Student: The target is an RES domain-containing protein from Actinomycetes, possibly a single domain of it: MVSWPVPGPDFSPLVEIIEPGTVLFRVHRDRFPDGRRNDGTTPNPGFGRSARFSFFGDPAIPVLYAAQTPEAAVYETILHSQEPGSVVVPVAWRHMVLSAIEVQAPIRTAAFHGAGLRRLGLCARQMTDTPKAAYPYTVQWAEVAWRAGLAGVSYMSRQFNSAKAHCLFGDCLNQASLMPVKHHPEARLFQTEDDAAWLAELARDVRVVLRRPDFSG

The starting design is a 69-residue minibinder: MKPLILVKYDGKWYLYDEDGKERELPKDSEELKRLLEIAKEQGAKVEVIDIEIDGYYNKDDIIIDLKVP

Predicted structure:
């Protein structure tokens, strides 16, 4: 089995700050499976499958993934791992929303991109551009960032590599760290015809067929 | 042959026709049984639903691409 690098004892990342006033984007469902409300600012306490930087800890450390742009949020979720020619059906995404959230206080993250990867002796293909099989290894890098007292990790989106994404650690955020941005013009409700059409156009850019619900009725 | 998409999601079955119209199929229906047999006989491609991050899909949520007469 191929193994990917894991953190050593001398973990010393570059630290970057997500400044107050920064608007980030998330694609998510409005409720967790246990019924709790998710307005886009609530970290996931462990529901669903493991991902590149989640989950670690016992009990699991809640995490919140957010992207620099609306498109990156979609590519990190709905269009993640979709090959050209793929078909995406409405049940997979129709209950999801695209939310804008605003950072309210500085958030210190490990920079897992650019010079930050070089400083760790890594390149993108070793941490941030790996297949899913590497997730048991890539999550360890998030865990050491968390143990170092950082509130998250920042990286270039694998599926939209012109934009950053972040995995934020929920136990490192206070309730005033993030606020939903009401009525943000780029927020989307994919149950609506216009926003589903927007999503379909975005999928067309990567030659993915997004089947839309019947809105006529 | 008509292309159809059969989806299992959250314990329920859905059928999408060639126009993309969705309808739910009861899990004990004869139509579902027939469609599953057709899928098996033609070796239809089965994929798990794999929306990463905040999709909350489980490993039993699947998509089956099939063709029917």
């Amino acid at each position: 089995m191929v193994s990917w690098p894991v953190p050593g004892p001398d973990f010393s990342p570059l630290v970057e700050i997500i400044e107050p006033g920064t608007v980030l984007f998330r694609v998510h469902r409005d409720r967790f499976p246990d019924g709790r409300r998710n307005d886009g600012t609530t970290p996931n306490p462990g529901f669903g499958r493991s991902a590149r930087f989640s989950f670690f800890g016992d009990p699991a450390i809640p995490v919140l993934y957010a992207a620099q742009t609306p498109e990156a949020a979609v590519y990190e979720t709905i269009l993640h791992s979709q090959e050209p020619g793929s078909v995406v059906v409405p049940v997979a995404w129709r209950h999801m929303v695209l939310s804008a959230i605003e950072v309210q206080a500085p958030i210190r993250t490990a920079a897992f991109h650019g010079a930050g990867l070089r400083r760790l002796g890594l390149c993108a293909r070793q941490m941030t551009d790996t297949p899913k099989a590497a997730y048991p290894y890539t999550v360890q890098w998030a865990e050491v960032a968390w143990r170092a007292g950082l509130a998250g990790v920042s990286y270039m989106s694998r599926q939209f590599n012109s934009a950053k994404a972040h995995c934020l650690f929920g136990d490192c955020l206070n309730q005033a760290s993030l606020m939903p941005v009401k009525h943000h013009p780029e927020a989307r409700l994919f149950q609506t015809e216009d926003d589903a059409a927007w999503l379909a156009e975005l999928a067309r850019d990567v030659r993915v067929v997004l089947r839309r619900p019947d809105f006529s009725g | 042959m008509k292309p159809l998409i059969l989806v299992k999601y959250d314990g329920k079955w859905y059928l999408y026709d060639e126009d993309g119209k969705e309808r739910e199929l009861p899990k004990d229906s004869e139509e579902l049984k027939r469609l599953l047999e057709i899928a098996k006989e033609q070796g239809a491609k089965v994929e798990v639903i794999d929306i990463e991050i905040d999709g909350y899909y489980n490993k039993d949520d699947i998509i089956i691409d099939l063709k029917v007469p």

Where do they meet?

Tutor: The binder's strands cover target V87, V89 and V91. A binder loop puts I51 against target T77, I78, A92, W93 and M96, while its acidic neighbours reach target R26, R49 and K132. All structures and outcomes here come from computed predictions, not measurements.

Student: Binder E18 only grazes target R211. After E18→S, does the binder attach better?

Tutor: No, it is predicted to attach about as before, so the baseline, our best design so far, stays. Serine finds no lasting partner, and the original contact probably matters little.

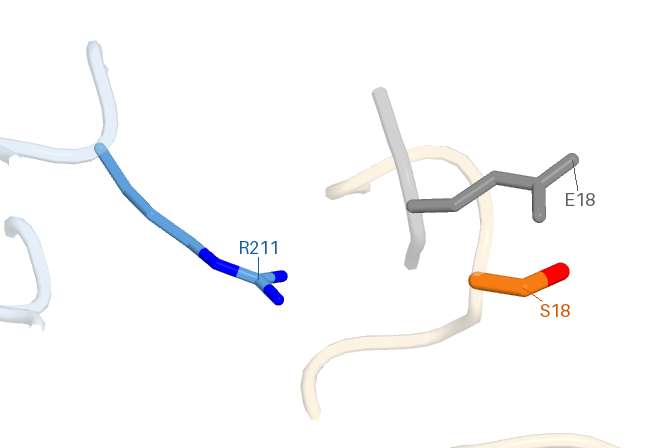
E18→S near target R211, with the old side chain gray, the new one orange and target residues blue. Throughout, dashed lines are the polar contacts of just the one model drawn; the text counts only contacts that most of the models share.

Student: How would binding shift with I51→F, in that largely hydrophobic pocket around target W93?

Tutor: It would probably strengthen, and this variant becomes the baseline. Phenylalanine touches the same residues, so its larger ring presumably fills the space better. Binder D54 also gains a backbone hydrogen bond with target R29.

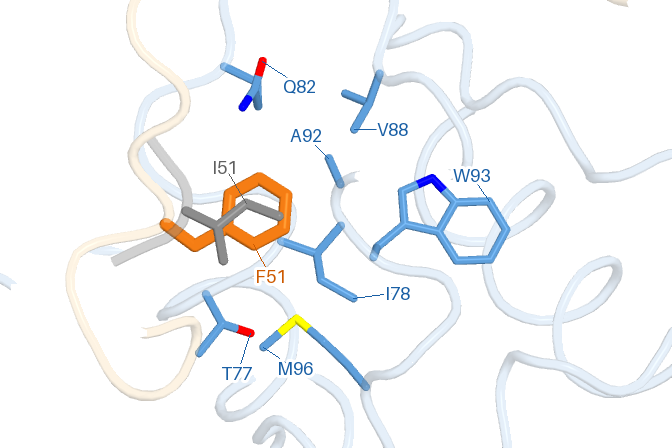
I51→F among target T77, I78, A92, W93 and M96.

Student: Binder V7 rests on target V91, and Y57 touches target A92 and hydrogen-bonds to its backbone. How do V7→K and Y57→W alter recognition?

Tutor: Predicted recognition worsens sharply, with no reliable placement of the binder. A charge beside valine or a bulkier ring could be responsible. We keep the baseline.

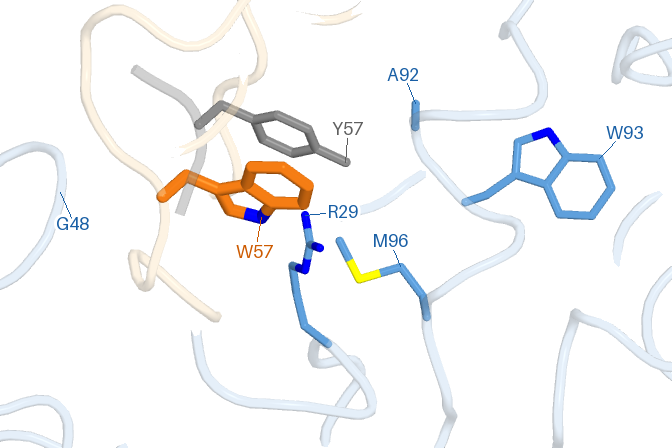
Y57→W near target R29, A92 and W93.

Student: Binder I5 lies against target V87 and V89, while I49 brushes target R49 and A92. Before I order I5→Y with I49→D, do they hurt binding?

Tutor: Yes, predicted binding suffers badly, so both are dropped. The modelled complex is too uncertain to show why, though both substitutions put polar groups where aliphatic side chains sat.

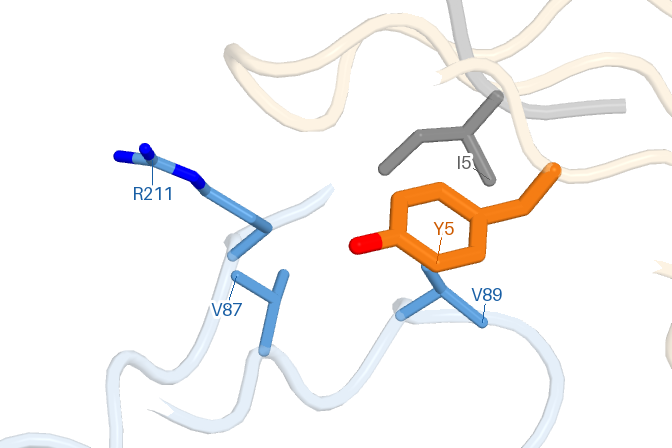
I5→Y beside target V87, V89 and R211.

Student: Binder F51 occupies the pocket, and D54 pairs with target R26 and touches H28 and R29. Does the binder attach better after F51→E and D54→L?

Tutor: No, it is predicted to attach far less well, with no dependable pose, and the baseline stands. Putting a charge in a hydrophobic pocket and removing a salt bridge could both be costly.

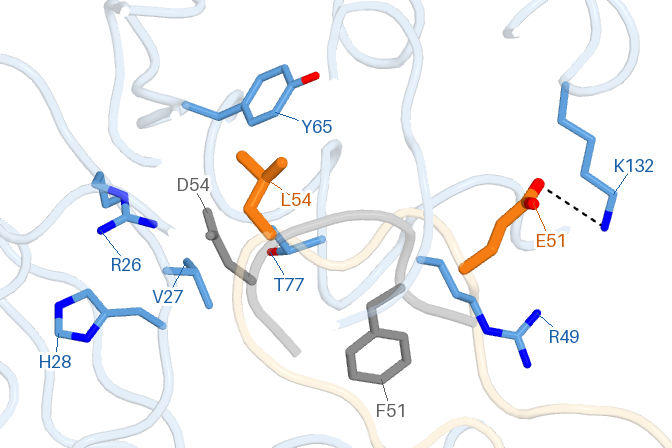
F51→E and D54→L amid target R26, H28, Y65 and T77.

Student: Binder Y9 contacts target V91, and I53 contacts target Y65 and T77. How would binding shift with Y9→F and I53→A?

Tutor: It would probably strengthen, and both are carried forward. F9 touches target V91 and A92. A53 meets target Y65 and E76, forming a backbone hydrogen bond with the latter, though binder D50 and D54 lose salt bridges to target R49 and R26. A smaller side chain may let the loop settle closer, but neither substitution earns the credit alone.

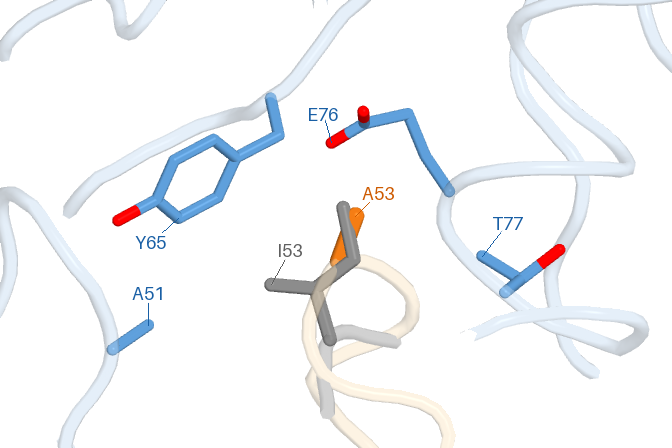
I53→A near target Y65, E76 and T77.

Student: With F51 in the pocket and A53 against target Y65 and E76, how do F51→E and A53→G alter recognition?

Tutor: Recognition worsens in the prediction, so neither stays. Glutamate only skims target T77, H80 and K132, and glycine loses the bond to E76. The vacated pocket and a floppier loop are both plausible causes.

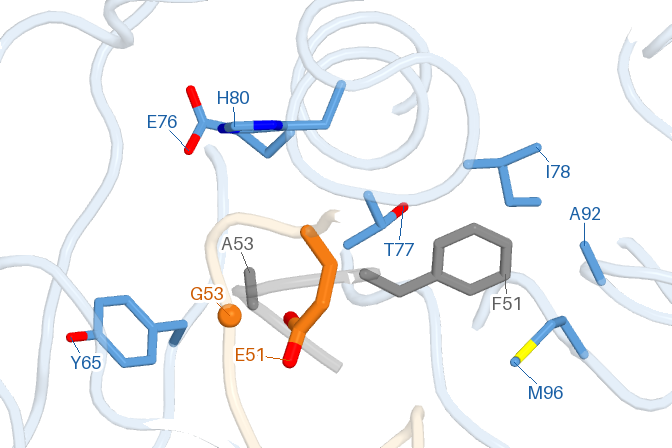
F51→E and A53→G near target Y65, E76, T77 and I78.

Student: Binder Y16 covers target V89, P90 and V91, hydrogen-bonding to the V91 backbone. E52 hydrogen-bonds to target H80 and Y135, close to the like-charged E76. Do Y16→V and E52→D hurt binding?

Tutor: Yes, the predicted loss is large, and no trustworthy pose emerges. Both side chains get shorter and may fall short of their partners. The baseline holds.

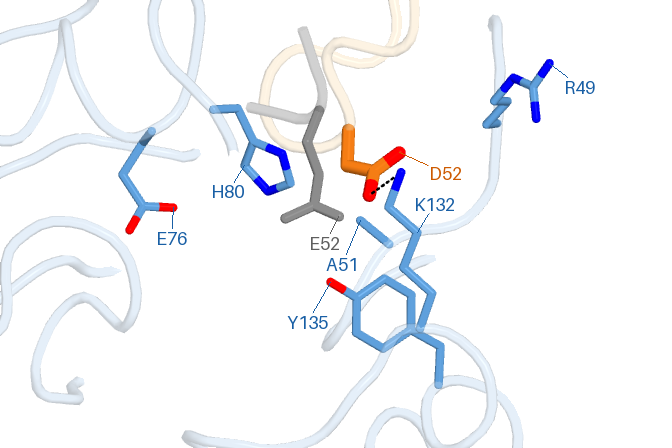
E52→D near target E76, H80, K132 and Y135.

Student: Binder D54 now touches target H28 and M96 and bonds to the R29 backbone, while F51 still fills the pocket. Does the binder attach better after F51→N and D54→H?

Tutor: No, it is expected to attach much less well, and we discard the pair. Each new side chain is left with just target T77, and binder D50 loses its salt bridge to target K132. Small, polar asparagine seems a poor replacement for the ring, though histidine may share the blame.

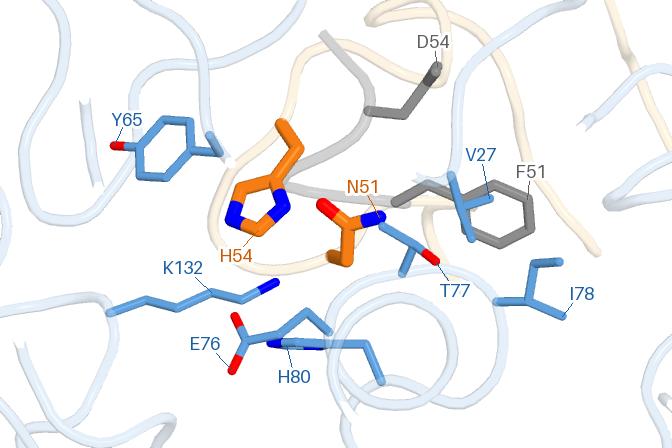
F51→N and D54→H around target Y65, T77 and I78.

Student: Binder Y14 leans on target V91, and the G55 backbone hydrogen-bonds to target N44. How would binding shift with Y14→I and G55→S?

Tutor: It would likely weaken, leaving the baseline in place. Isoleucine hardly reaches V91, and serine loses the N44 bond, only brushing target R29 and M96. The loop may need glycine's backbone freedom, or the strand may need tyrosine's reach.

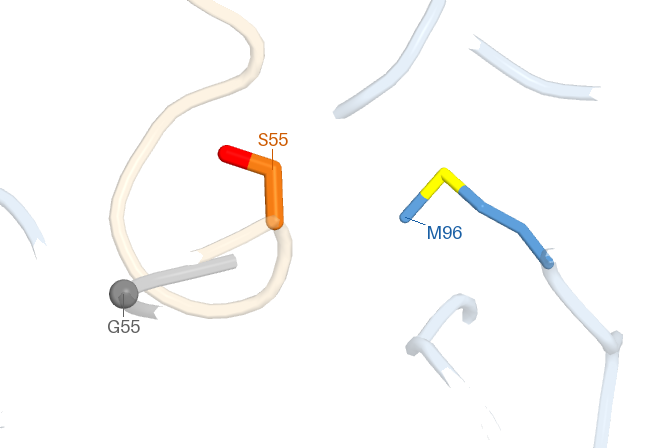
G55→S near target M96, with the old binder overlaid on the new pose.

Student: Binder I5 now touches target V89, and Y57 lightly contacts target R29, G48 and R49. How do I5→L and Y57→N alter recognition?

Tutor: Predicted recognition improves, giving a new baseline. L5 grazes target V89 and R211, and N57 grazes G48 and R49, which explains little. The gain may be indirect: binder E52 picks up a salt bridge to target K132, and A53 trades its bond to target E76 for one to N44.

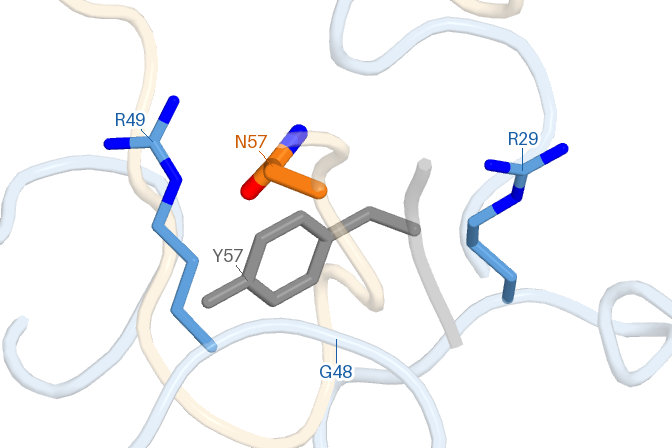
Y57→N near target R29, G48 and R49.

Student: Binder F51 still contacts target T77, I78, A92, W93 and M96. Does F51→L hurt binding?

Tutor: Yes, predicted binding suffers, so F51 stays. Leucine keeps the other pocket contacts but loses W93. Since isoleucine also did less well, the pocket appears to reward the ring's size and shape beyond simple hydrophobicity.

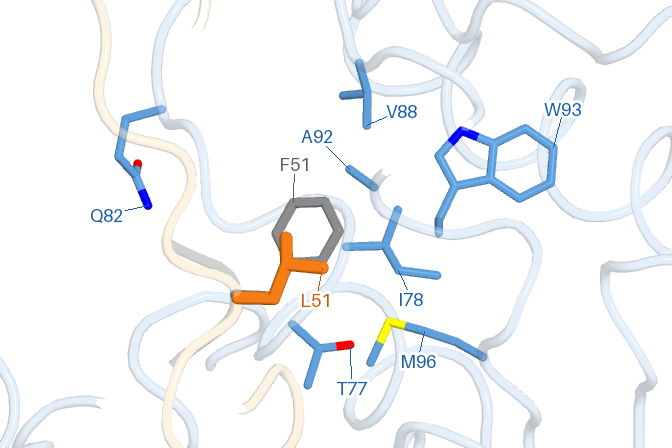
F51→L among target T77, I78, A92, W93 and M96.

Student: Binder K21 forms a salt bridge with target D214. Does the binder attach better after K21→R?

Tutor: No, the prediction is about as before, and we keep lysine. Arginine makes no persistent contact, suggesting that this bridge contributes little.

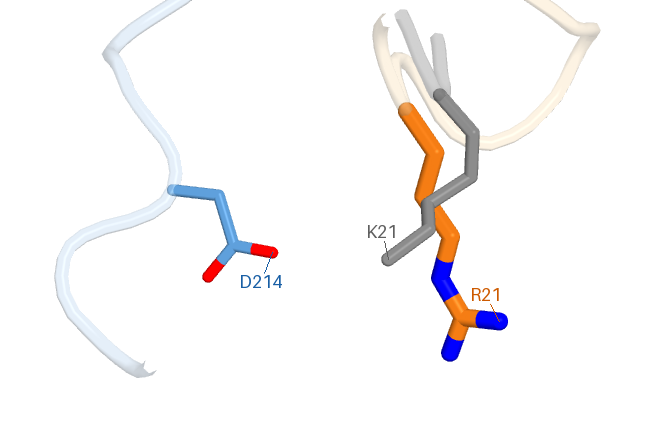
K21→R near target D214.

Student: Binder D10 pairs with target R29, and N57 skims target G48 and R49. How would binding shift with D10→E and N57→L?

Tutor: It would likely weaken, so neither is kept. Both retain their contacts, but binder E52 and D54 lose salt bridges to target K132 and R26. A shifted loop may be the cause, and leucine offers little to so polar a surface.

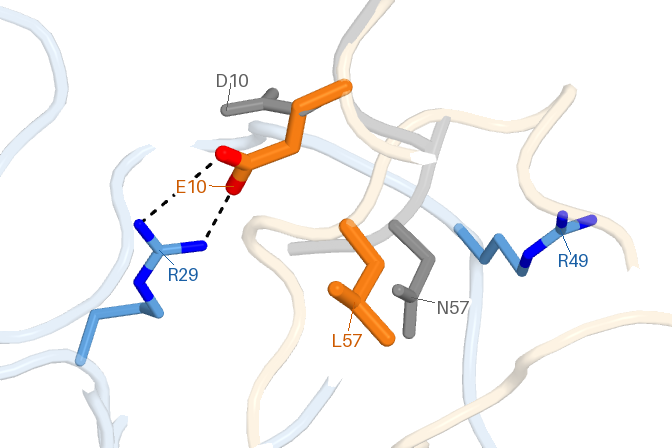
D10→E and N57→L near target R29 and R49.

Student: Binder E47 and D65 have no steady partners on the target. How do E47→Q and D65→H alter recognition?

Tutor: Recognition is predicted to improve, and both join the baseline. Q47 hydrogen-bonds to the backbone of target V87, and H65 rests against that valine. Replacing unpaired charges probably suits this hydrophobic edge, though their separate shares are unknown.

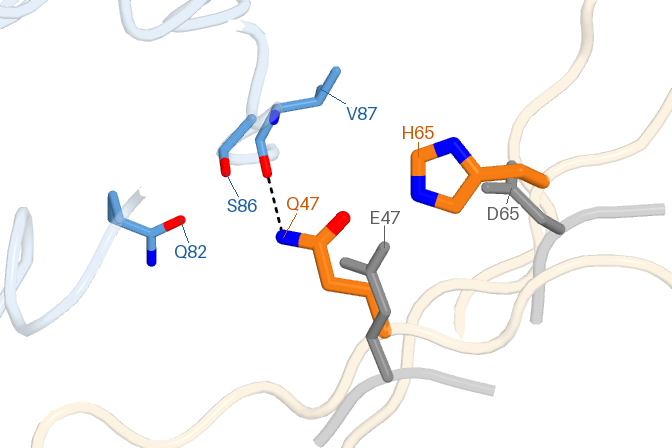
E47→Q and D65→H beside target Q82, S86 and V87.

Student: Binder V7 now touches target V89, and E52 engages target H80, Y135 and K132. Do V7→I and E52→D hurt binding?

Tutor: Yes, predicted binding suffers greatly, and the baseline stays. I7 still touches V89, whereas D52 loses all its steady contacts. That points to aspartate being too short, although the substitution is not isolated.

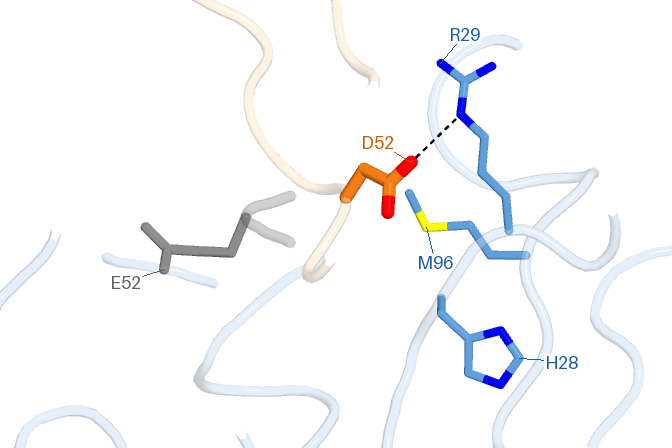
E52→D with target H28, R29 and M96, the old binder overlaid on the new pose.

Student: Binder D50 lies along target R49 and forms salt bridges with R49 and K132. Does the binder attach better after D50→E?

Tutor: No, it is predicted to attach less well, so aspartate stays. Glutamate keeps the same partners, and the contacts don't explain the loss.

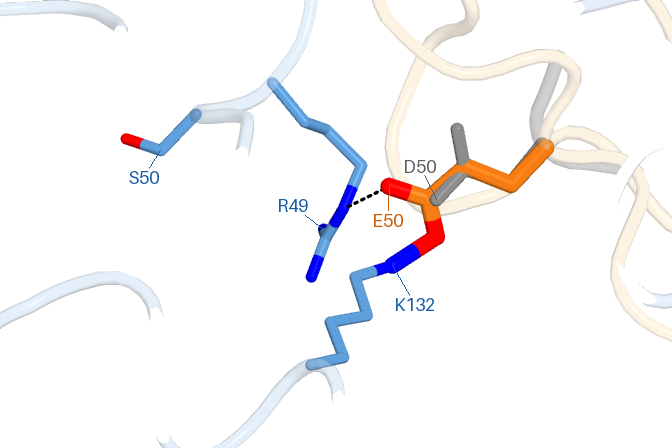
D50→E near target R49, S50 and K132.

Student: Which design comes out best?

Tutor: The one carrying I5→L, Y9→F, E47→Q, I51→F, I53→A, Y57→N and D65→H. Its interface is confidently modelled, and it is predicted to bind far better than the start: MKPLLLVKFDGKWYLYDEDGKERELPKDSEELKRLLEIAKEQGAKVQVIDFEADGYNNKDDIIIHLKVP

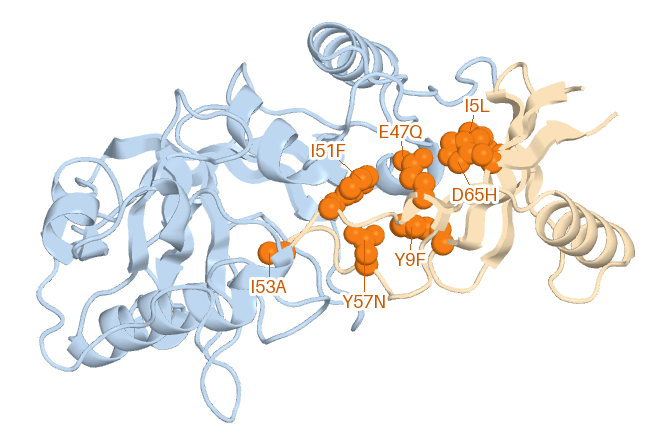
The final complex, with the target pale blue, the binder pale orange and side chains that differ from the start as orange spheres.

Student: So what does this target want from a binder?

Tutor: The predictions favor phenylalanine at binder position 51, in the pocket by target W93, flanked by acids of particular lengths: D50 for target R49 and K132, and E52 for H80, Y135 and K132. Further along, the favored loop has a small A53, D54 paired with target R26, G55, and Y56 against target F32, P33 and F47, though Y56 is never varied.

Over the target's V87 to V91 stretch, they favor hydrophobic and aromatic side chains at binder positions 5, 7, 9, 14 and 16, with Q47 and H65 at the edge.

They argue against smaller or polar residues at binder position 51 and a longer acid at 50. On evidence from paired substitutions only, they also discourage shortening E52, replacing D54, or putting charges at binder positions 7 and 49.